The binder covers a patch of β-strand surface, together with neighbouring loops, on a DUF4278 domain-containing protein from Nostocaceae. The patch mixes aliphatic side chains with polar and charged ones.

The target sequence, which may be one domain of the protein, is: METNLIKVYDATLLSSSKVYQINGTLCRYLGDAGSIQHPQYLFLPLPNQRKKASFPLNRNKLMTRCYEVEGMVYQKPVIQDNSQQLQLF

The starting binder is an antibody Fv: VH: QVQLVQSGAEVKKPGASVKVSCKASGYNIAIYGTNWMRQAPGQGLEWMGWISLKNSKLTYADKFQGRVTFTLDTSISTAYMELSRLRSDDTAVYYCARSPPEPDLKPFDYWGQGTLVTVSS VL: DVVMTQSPLSLPVTLGQPASISCRSSQSLDTLDEVIQLHWYLQKPGQSPQLLILLVMILASGVPDRFSGSGSGTDFTLKISRVEAEDVGVYYCMQASYSQYTFGQGTKLEIK

Here is the predicted structure of the unmutated complex.
Amino acid sequence: METNLIKVYDATLLSSSKVYQINGTLCRYLGDAGSIQHPQYLFLPLPNQRKKASFPLNRNKLMTRCYEVEGMVYQKPVIQDNSQQLQLF
Amino acid sequence: QVQLVQSGAEVKKPGASVKVSCKASGYNIAIYGTNWMRQAPGQGLEWMGWISLKNSKLTYADKFQGRVTFTLDTSISTAYMELSRLRSDDTAVYYCARSPPEPDLKPFDYWGQGTLVTVSS
Amino acid sequence: DVVMTQSPLSLPVTLGQPASISCRSSQSLDTLDEVIQLHWYLQKPGQSPQLLILLVMILASGVPDRFSGSGSGTDFTLKISRVEAEDVGVYYCMQASYSQYTFGQGTKLEIK
Repeated sequence: METNLIKVYDATLLSSSKVYQINGTLCRYLGDAGSIQHPQYLFLPLPNQRKKASFPLNRNKLMTRCYEVEGMVYQKPVIQDNSQQLQLF
Repeated sequence: QVQLVQSGAEVKKPGASVKVSCKASGYNIAIYGTNWMRQAPGQGLEWMGWISLKNSKLTYADKFQGRVTFTLDTSISTAYMELSRLRSDDTAVYYCARSPPEPDLKPFDYWGQGTLVTVSS
Repeated sequence: DVVMTQSPLSLPVTLGQPASISCRSSQSLDTLDEVIQLHWYLQKPGQSPQLLILLVMILASGVPDRFSGSGSGTDFTLKISRVEAEDVGVYYCMQASYSQYTFGQGTKLEIK
């Protein structure tokens, strides 16, 4: 029943399959929408969280506010996909 | 430092094909997605489809299915769009644009300069 | 395909005044608890389009904070709190929540 939080100390550790806690909100990681000098690490609150909108963290806020929830995995809902198989050259 | 440079303007007759190139620098086209759009004179933007090696995706917009082909040559960091059986209403500026590798991020963050293709009888 | 409808199509604005652009989708963009792939682009005269706002409300790098985005479901809005001369151009919304990405018709913002 205890939730263990692991501090995120490096953005390269971020994964779309993990759950993060940021200022008391459980979130999943979407990706980096910034530049090398000014990253925007984007997060989406999980369903049933009070905060609903996606939001960015800069590097400093990532290092100070983002914690991985140990053992919790985000599983994407099944979606019908009409994409074609790539033809490699 | 990220840049997409497209091939030059082309004039084609109806029934011909055109192949537009998009040379990427400052990133790996095998990792980032490449999207294709066009814009007829005085008109809005129209998405033609996209290709992503990392995400194993190749989608053509329904309107162009059967006439358009996207390919990549990663050895020269270049994406190609070929449109066949050209008609006069295919006259447009054609754009390539990059999308992030993450599956949940689909905006086009960098665009090529555009390639005017004129189809005249 | 999802049809994206912008209004107005032409938006003359006095410098320093607010502007608002509406974008409406024919289907909800809230699919299966996924992030809403609603993005805004600005095409300045003679230029390629540039990303302005992603994921409904996130400003792209270098975009001033007088721009904002909002919305959910089928209704989305781009706002400019104080229009400047550099804001002139055509604004496009685009959805990528479905496999067939679609643009709105564009809204031409002009200084009157």

Heavy- and light-chain residues carry the prefixes H: and L:, target residues carry none, and numbering is sequential along each chain. None of these binders has been made or assayed, so all structures and binding effects are predictions. Each variant is built from and compared with the template, the best design so far.

## Variant 1: L:E34G

The CDR-L1 substitution L:E34G leaves predicted affinity about the same and is not kept. The glutamate lies against I79, whereas glycine only grazes L44. Elsewhere, L:I58 gains contact with S54 and L:V35 loses its packing against L30, changes that may roughly cancel.

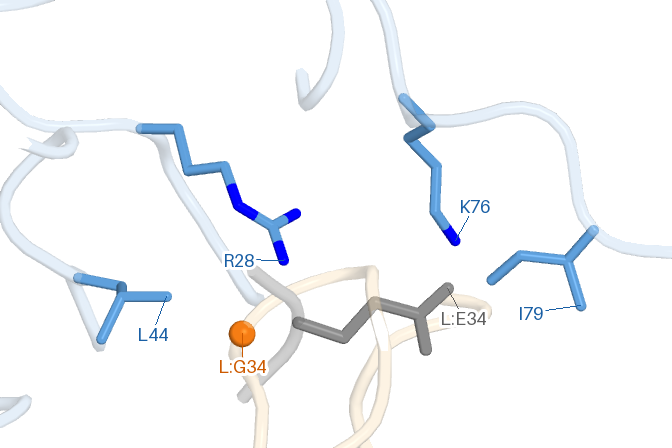
L:E34G, with the old side chain in gray, the new residue in orange and target residues R28, L44, K76 and I79 in blue. Each close-up shows one of several predicted models, with close polar atoms joined by dashes; only those that persist from model to model count as bonds in the text.

## Variant 2: H:E102S and L:M57S

Together, H:E102S in CDR-H3 and L:M57S in CDR-L2 are expected to enhance affinity, and this variant becomes the template. Where glutamate rests against L30 and G31, the shorter serine forms a hydrogen bond to the L30 backbone. L:S57 gives up the methionine's marginal contacts with A53 and S54, while neighbouring L:I58 gains packing against S54 and P56. Either change could contribute, and the pair does not separate them.

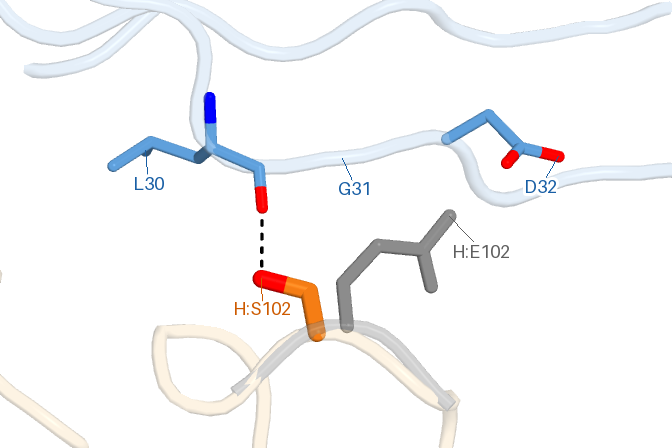
H:E102S beside target residues L30, G31 and D32.

## Variant 3: L:D33S

With L:D33S in CDR-L1, the design is about level with the template by the score, and aspartate stays. L:D33 makes backbone hydrogen bonds with R28 and Y74 and contacts P47. Serine keeps the Y74 bond and contacts P77 instead, which suggests that this loop tolerates more than one arrangement.

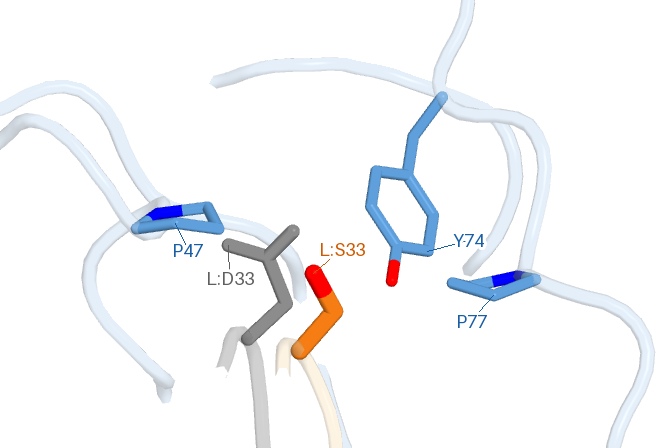
L:D33S with target residues P47, Y74 and P77.

## Variant 4: H:D104L

The CDR-H3 variant H:D104L is predicted to bind more weakly and is set aside. Aspartate forms salt bridges with R28 and K76 while lying against L30, and leucine preserves only the L30 contact. The binder also shifts on the target, and L:D33 pairs with K76. That new salt bridge apparently cannot replace a carboxylate that reaches both basic residues.

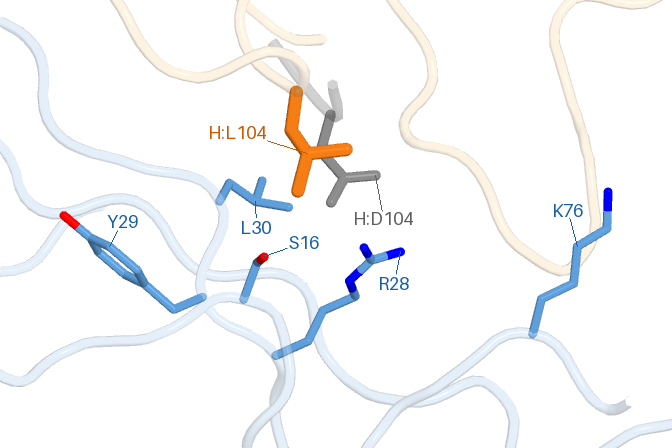
H:D104L among target residues R28, L30 and K76.

## Variant 5: L:E34G

On the template carrying H:S102 and L:S57, L:E34G gives a predicted gain and is carried forward. Here the glutamate packs against K76 and forms a salt bridge with it, while glycine merely brushes L44. L:D33 gains contacts with K76 and I79, and H:T59 a hydrogen bond to S83, although L:V35 again loses its packing against L30. Glycine's flexibility may let its neighbour settle against the target, but comparison with variant 1 suggests that the benefit depends on the surrounding sequence.

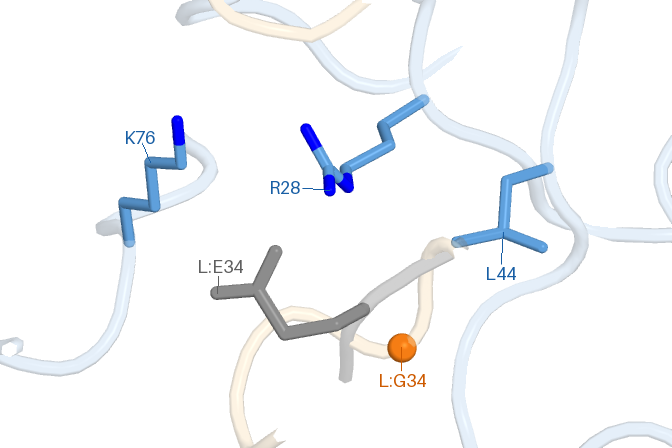
L:E34G near target residues R28, L44 and K76.

## Variant 6: H:D104H

H:D104H leads to a large predicted loss, so the template stands. Histidine lies against L30 and K76 but forms neither of the aspartate's salt bridges, and L:D33 pairs with R28 instead. A bulkier, mostly neutral ring is probably a poor match for this positively charged site.

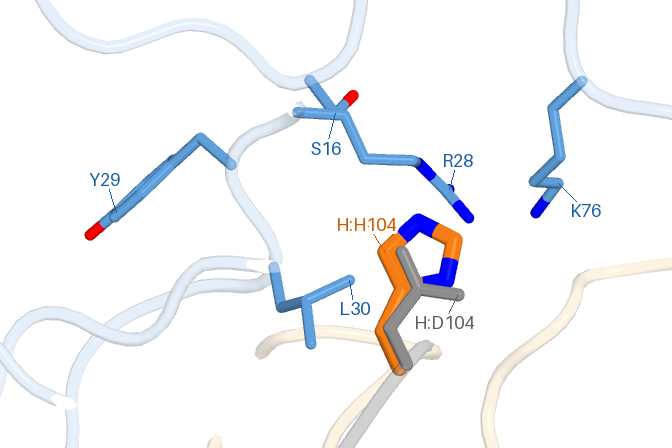
H:D104H with target residues R28, L30 and K76.

## Variant 7: H:S56D and H:K57G

The CDR-H2 pair H:S56D and H:K57G underperforms in silico and is dropped. In the template, serine skims Q84, Q85 and L86, while lysine forms a salt bridge with D81 and rests against S83. Neither replacement holds a lasting contact. Also lost are the packing of H:I51 against L86, the backbone hydrogen bond between H:L58 and Q84, and the H:T59 bond to S83. The pair seems to loosen the modelled hold on the target's C-terminal segment, though the share of each substitution is unknown.

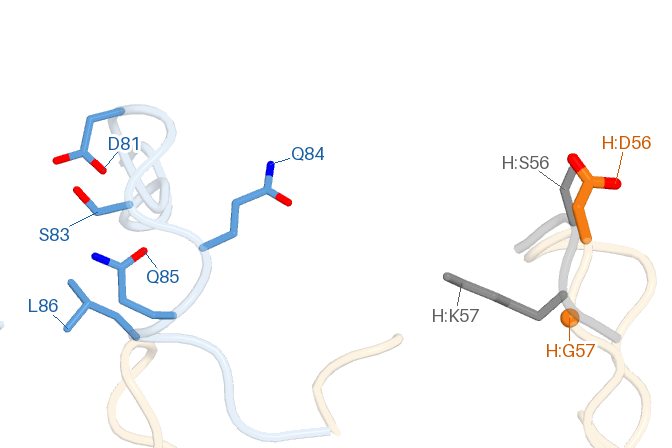
H:S56D and H:K57G beside target residues D81, S83, Q84, Q85 and L86.

## Variant 8: H:S52D and L:L55V

Combining H:S52D in CDR-H2 with L:L55V in CDR-L2 is expected to reduce affinity greatly, and neither is retained. The serine's faint contact with L86 disappears, and of the leucine's light contacts with L30, L42 and S54, valine keeps only the last. More distant interactions also go: H:T59 with S83, H:D104 with L30 and L:I58 with F55. In exchange, L:V35 meets L30 and L:L54 meets A33. The modest direct contacts do not explain so large an effect, nor identify the substitution responsible.

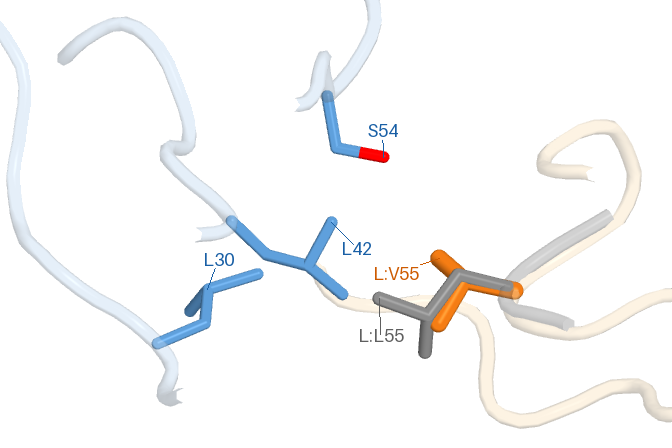
L:L55V with target residues L30, L42 and S54.

## Variant 9: H:D104Y and L:L59R

The variant carrying H:D104Y and, in CDR-L2, L:L59R is inferior by the score and is not adopted. Tyrosine lies against S16, L30 and K76 but forfeits the salt bridges, while arginine preserves the leucine's backbone hydrogen bond to Q40. In CDR-L1, L:V35 gains packing against L30, but L:L32 loses it with P77 and L:D33 with K76.

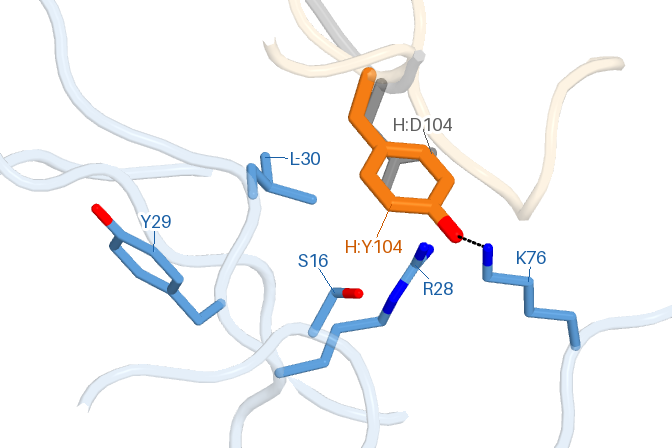
H:D104Y among target residues S16, R28, L30 and K76.

## Variant 10: L:L59R

Alone, L:L59R is essentially neutral in silico, and the template keeps its leucine. The hydrogen bond to Q40 persists, as is reasonable for a backbone interaction. This points to H:D104Y as the likely cause of the predicted loss in variant 9.

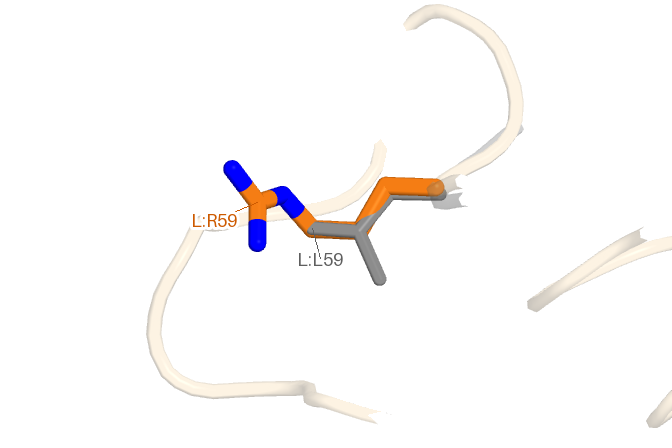
A close view of L:L59R, with no target residue near enough to be drawn.

## Variant 11: H:P107F

With H:P107F in CDR-H3, the design is predicted to bind more tightly and becomes the template. Proline has no consistent contact with the target, whereas phenylalanine reaches A33 and L42. The framework residue L:L54 also comes to lie against L42. The aromatic ring plausibly extends a hydrophobic cluster that both chains build around this leucine.

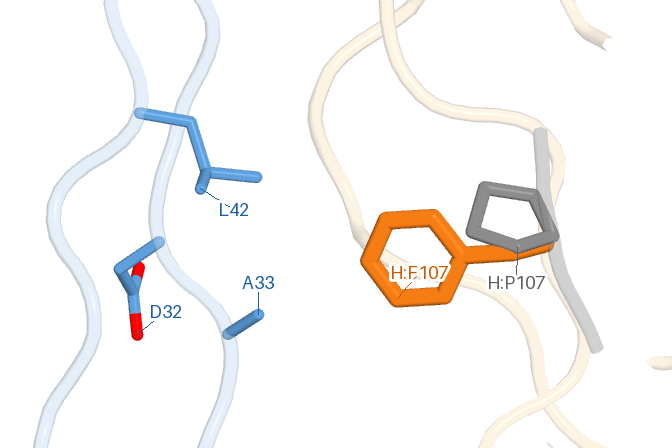
H:P107F beside target residues D32, A33 and L42.

## Variant 12: H:S102I

H:S102I underperforms by a wide margin in silico, so serine remains. Isoleucine has no hydroxyl to bond with the L30 backbone and only grazes L30 and G31. H:D104 also loses its packing against L30, although L:D33 gains a salt bridge with R28. A small polar side chain seems to suit this backbone site better than a branched hydrophobic one.

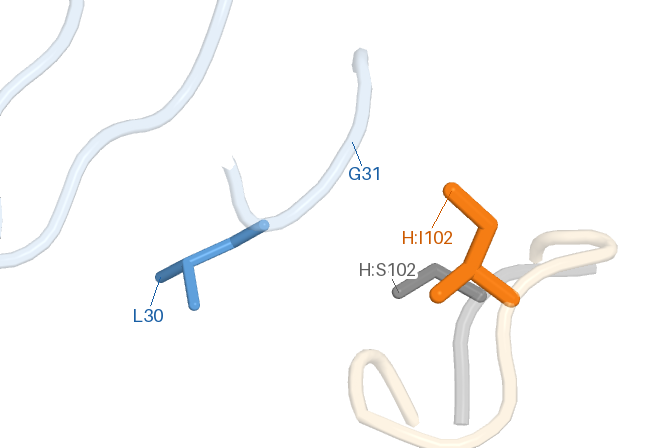
H:S102I next to target residues L30 and G31.

## Variant 13: H:D104P and H:L105I

The adjacent CDR-H3 substitutions H:D104P and H:L105I bring a large predicted loss and are discarded. Proline forms no salt bridges and has only glancing contact with L30 and K76. Isoleucine keeps the leucine's contacts with L30 and G31 but misses L42. Lost charge, a constrained backbone and reduced packing may all contribute.

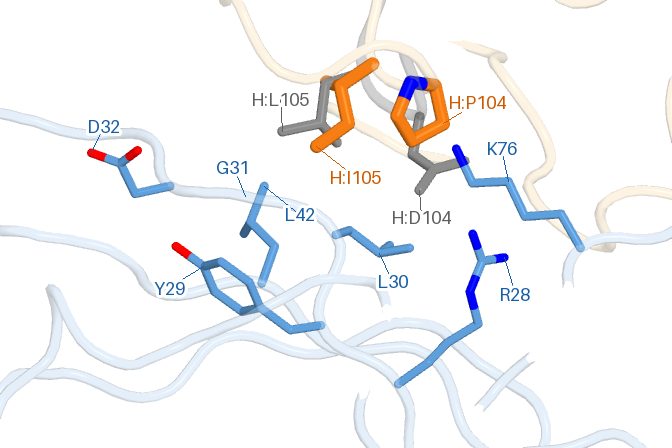
H:D104P and H:L105I with target residues R28, L30, G31, L42 and K76.

## Variant 14: H:S56Q

H:S56Q in CDR-H2 is expected to make no appreciable difference to affinity, and the template is unchanged. Serine lightly touches Q84, and glutamine is similarly tenuous against Q85, L86 and L88. Its extra reach appears to secure no firm interaction.

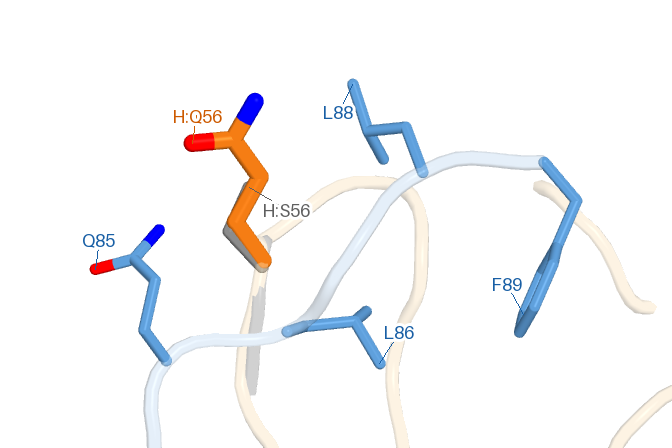
H:S56Q near target residues Q85, L86, L88 and F89.

## Variant 15: H:D104S

H:D104S is expected to reduce affinity and is not kept. Serine stays against L30, and L:V35 gains packing there too, but the salt bridges to R28 and K76 are gone. Since a small polar residue falls short, as the larger replacements do, the missing negative charge is the likely common cause.

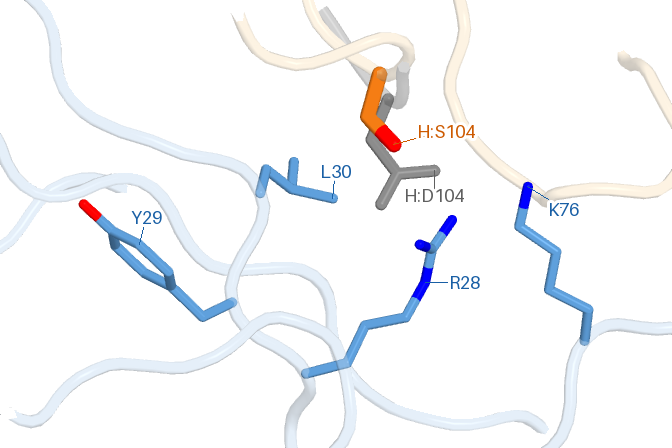
H:D104S among target residues R28, Y29, L30 and K76.

## Variant 16: H:L105N

The H:L105N variant is predicted to bind more weakly, so leucine stays. Asparagine trades packing against L30, G31 and L42 for a hydrogen bond to the L30 backbone. At this position, covering nonpolar surface appears to be worth more than the added polar bond.

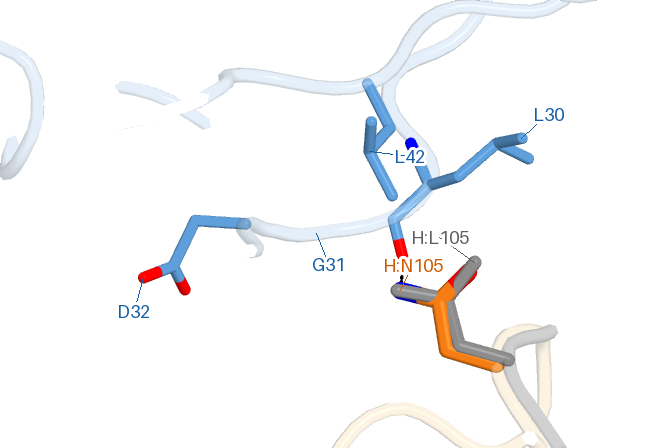
H:L105N beside target residues L30, G31, D32 and L42.

## Variant 17: H:S56G and L:V35Y

Pairing H:S56G in CDR-H2 with L:V35Y in CDR-L1 gives a design far inferior by the score, and the template stands. Glycine exchanges the serine's faint contact with Q84 for a backbone-to-backbone hydrogen bond with L86. Tyrosine packs against R28, L30 and L44, which valine only brushes. These added contacts do not explain the result. The ring may crowd the site, but neither substitution is examined alone.

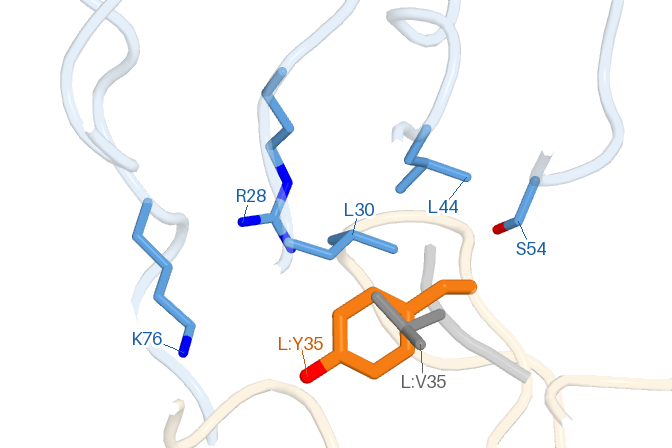
L:V35Y among target residues R28, L30, L44, S54 and K76.

## The resulting design

The best design overall is variant 11, which carries H:E102S, H:P107F, L:E34G and L:M57S and is predicted to bind much more tightly than the starting Fv. Its interface is modelled with confidence.

Its sequence is: VH: QVQLVQSGAEVKKPGASVKVSCKASGYNIAIYGTNWMRQAPGQGLEWMGWISLKNSKLTYADKFQGRVTFTLDTSISTAYMELSRLRSDDTAVYYCARSPPSPDLKFFDYWGQGTLVTVSS VL: DVVMTQSPLSLPVTLGQPASISCRSSQSLDTLDGVIQLHWYLQKPGQSPQLLILLVSILASGVPDRFSGSGSGTDFTLKISRVEAEDVGVYYCMQASYSQYTFGQGTKLEIK

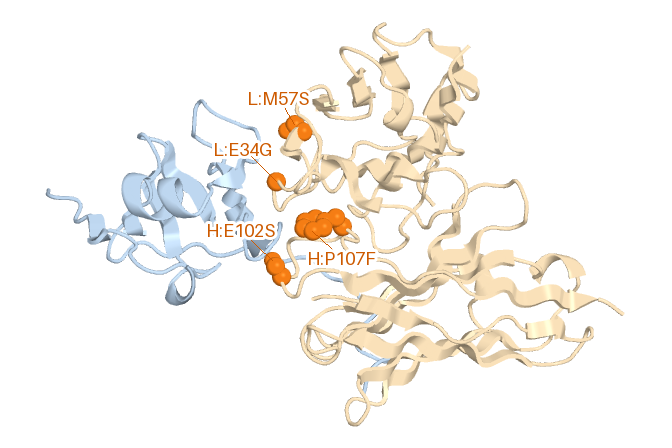
The whole final complex, with the target in pale blue, the binder in pale orange and the side chains that differ from the start as orange spheres.

The predictions favor an interface centred on CDR-H3. It needs a small hydrogen-bonding side chain at H:102 for the L30 backbone, aspartate at H:104 for R28 and K76, leucine at H:105 over L30, G31 and L42, and an aromatic ring at H:107 against A33 and L42. The light chain surrounds this core with aliphatic residues: L:L54 and L:I58 meet L42, L:L55 meets S54, L:I58 also covers S54 to P56, and L:L32 rests on P77. L:D33 and L:L59 add backbone hydrogen bonds to R28 and Q40, and tolerate serine and arginine respectively. Glycine at L:34 is favored once H:S102 and L:S57 are present.

The predictions disfavor removing the charge at H:104, placing a branched hydrophobic residue at H:102 or making H:105 polar. They also count against H:S56D with H:K57G, H:S52D with L:L55V, and H:S56G with L:V35Y, although that evidence applies only to the pairs.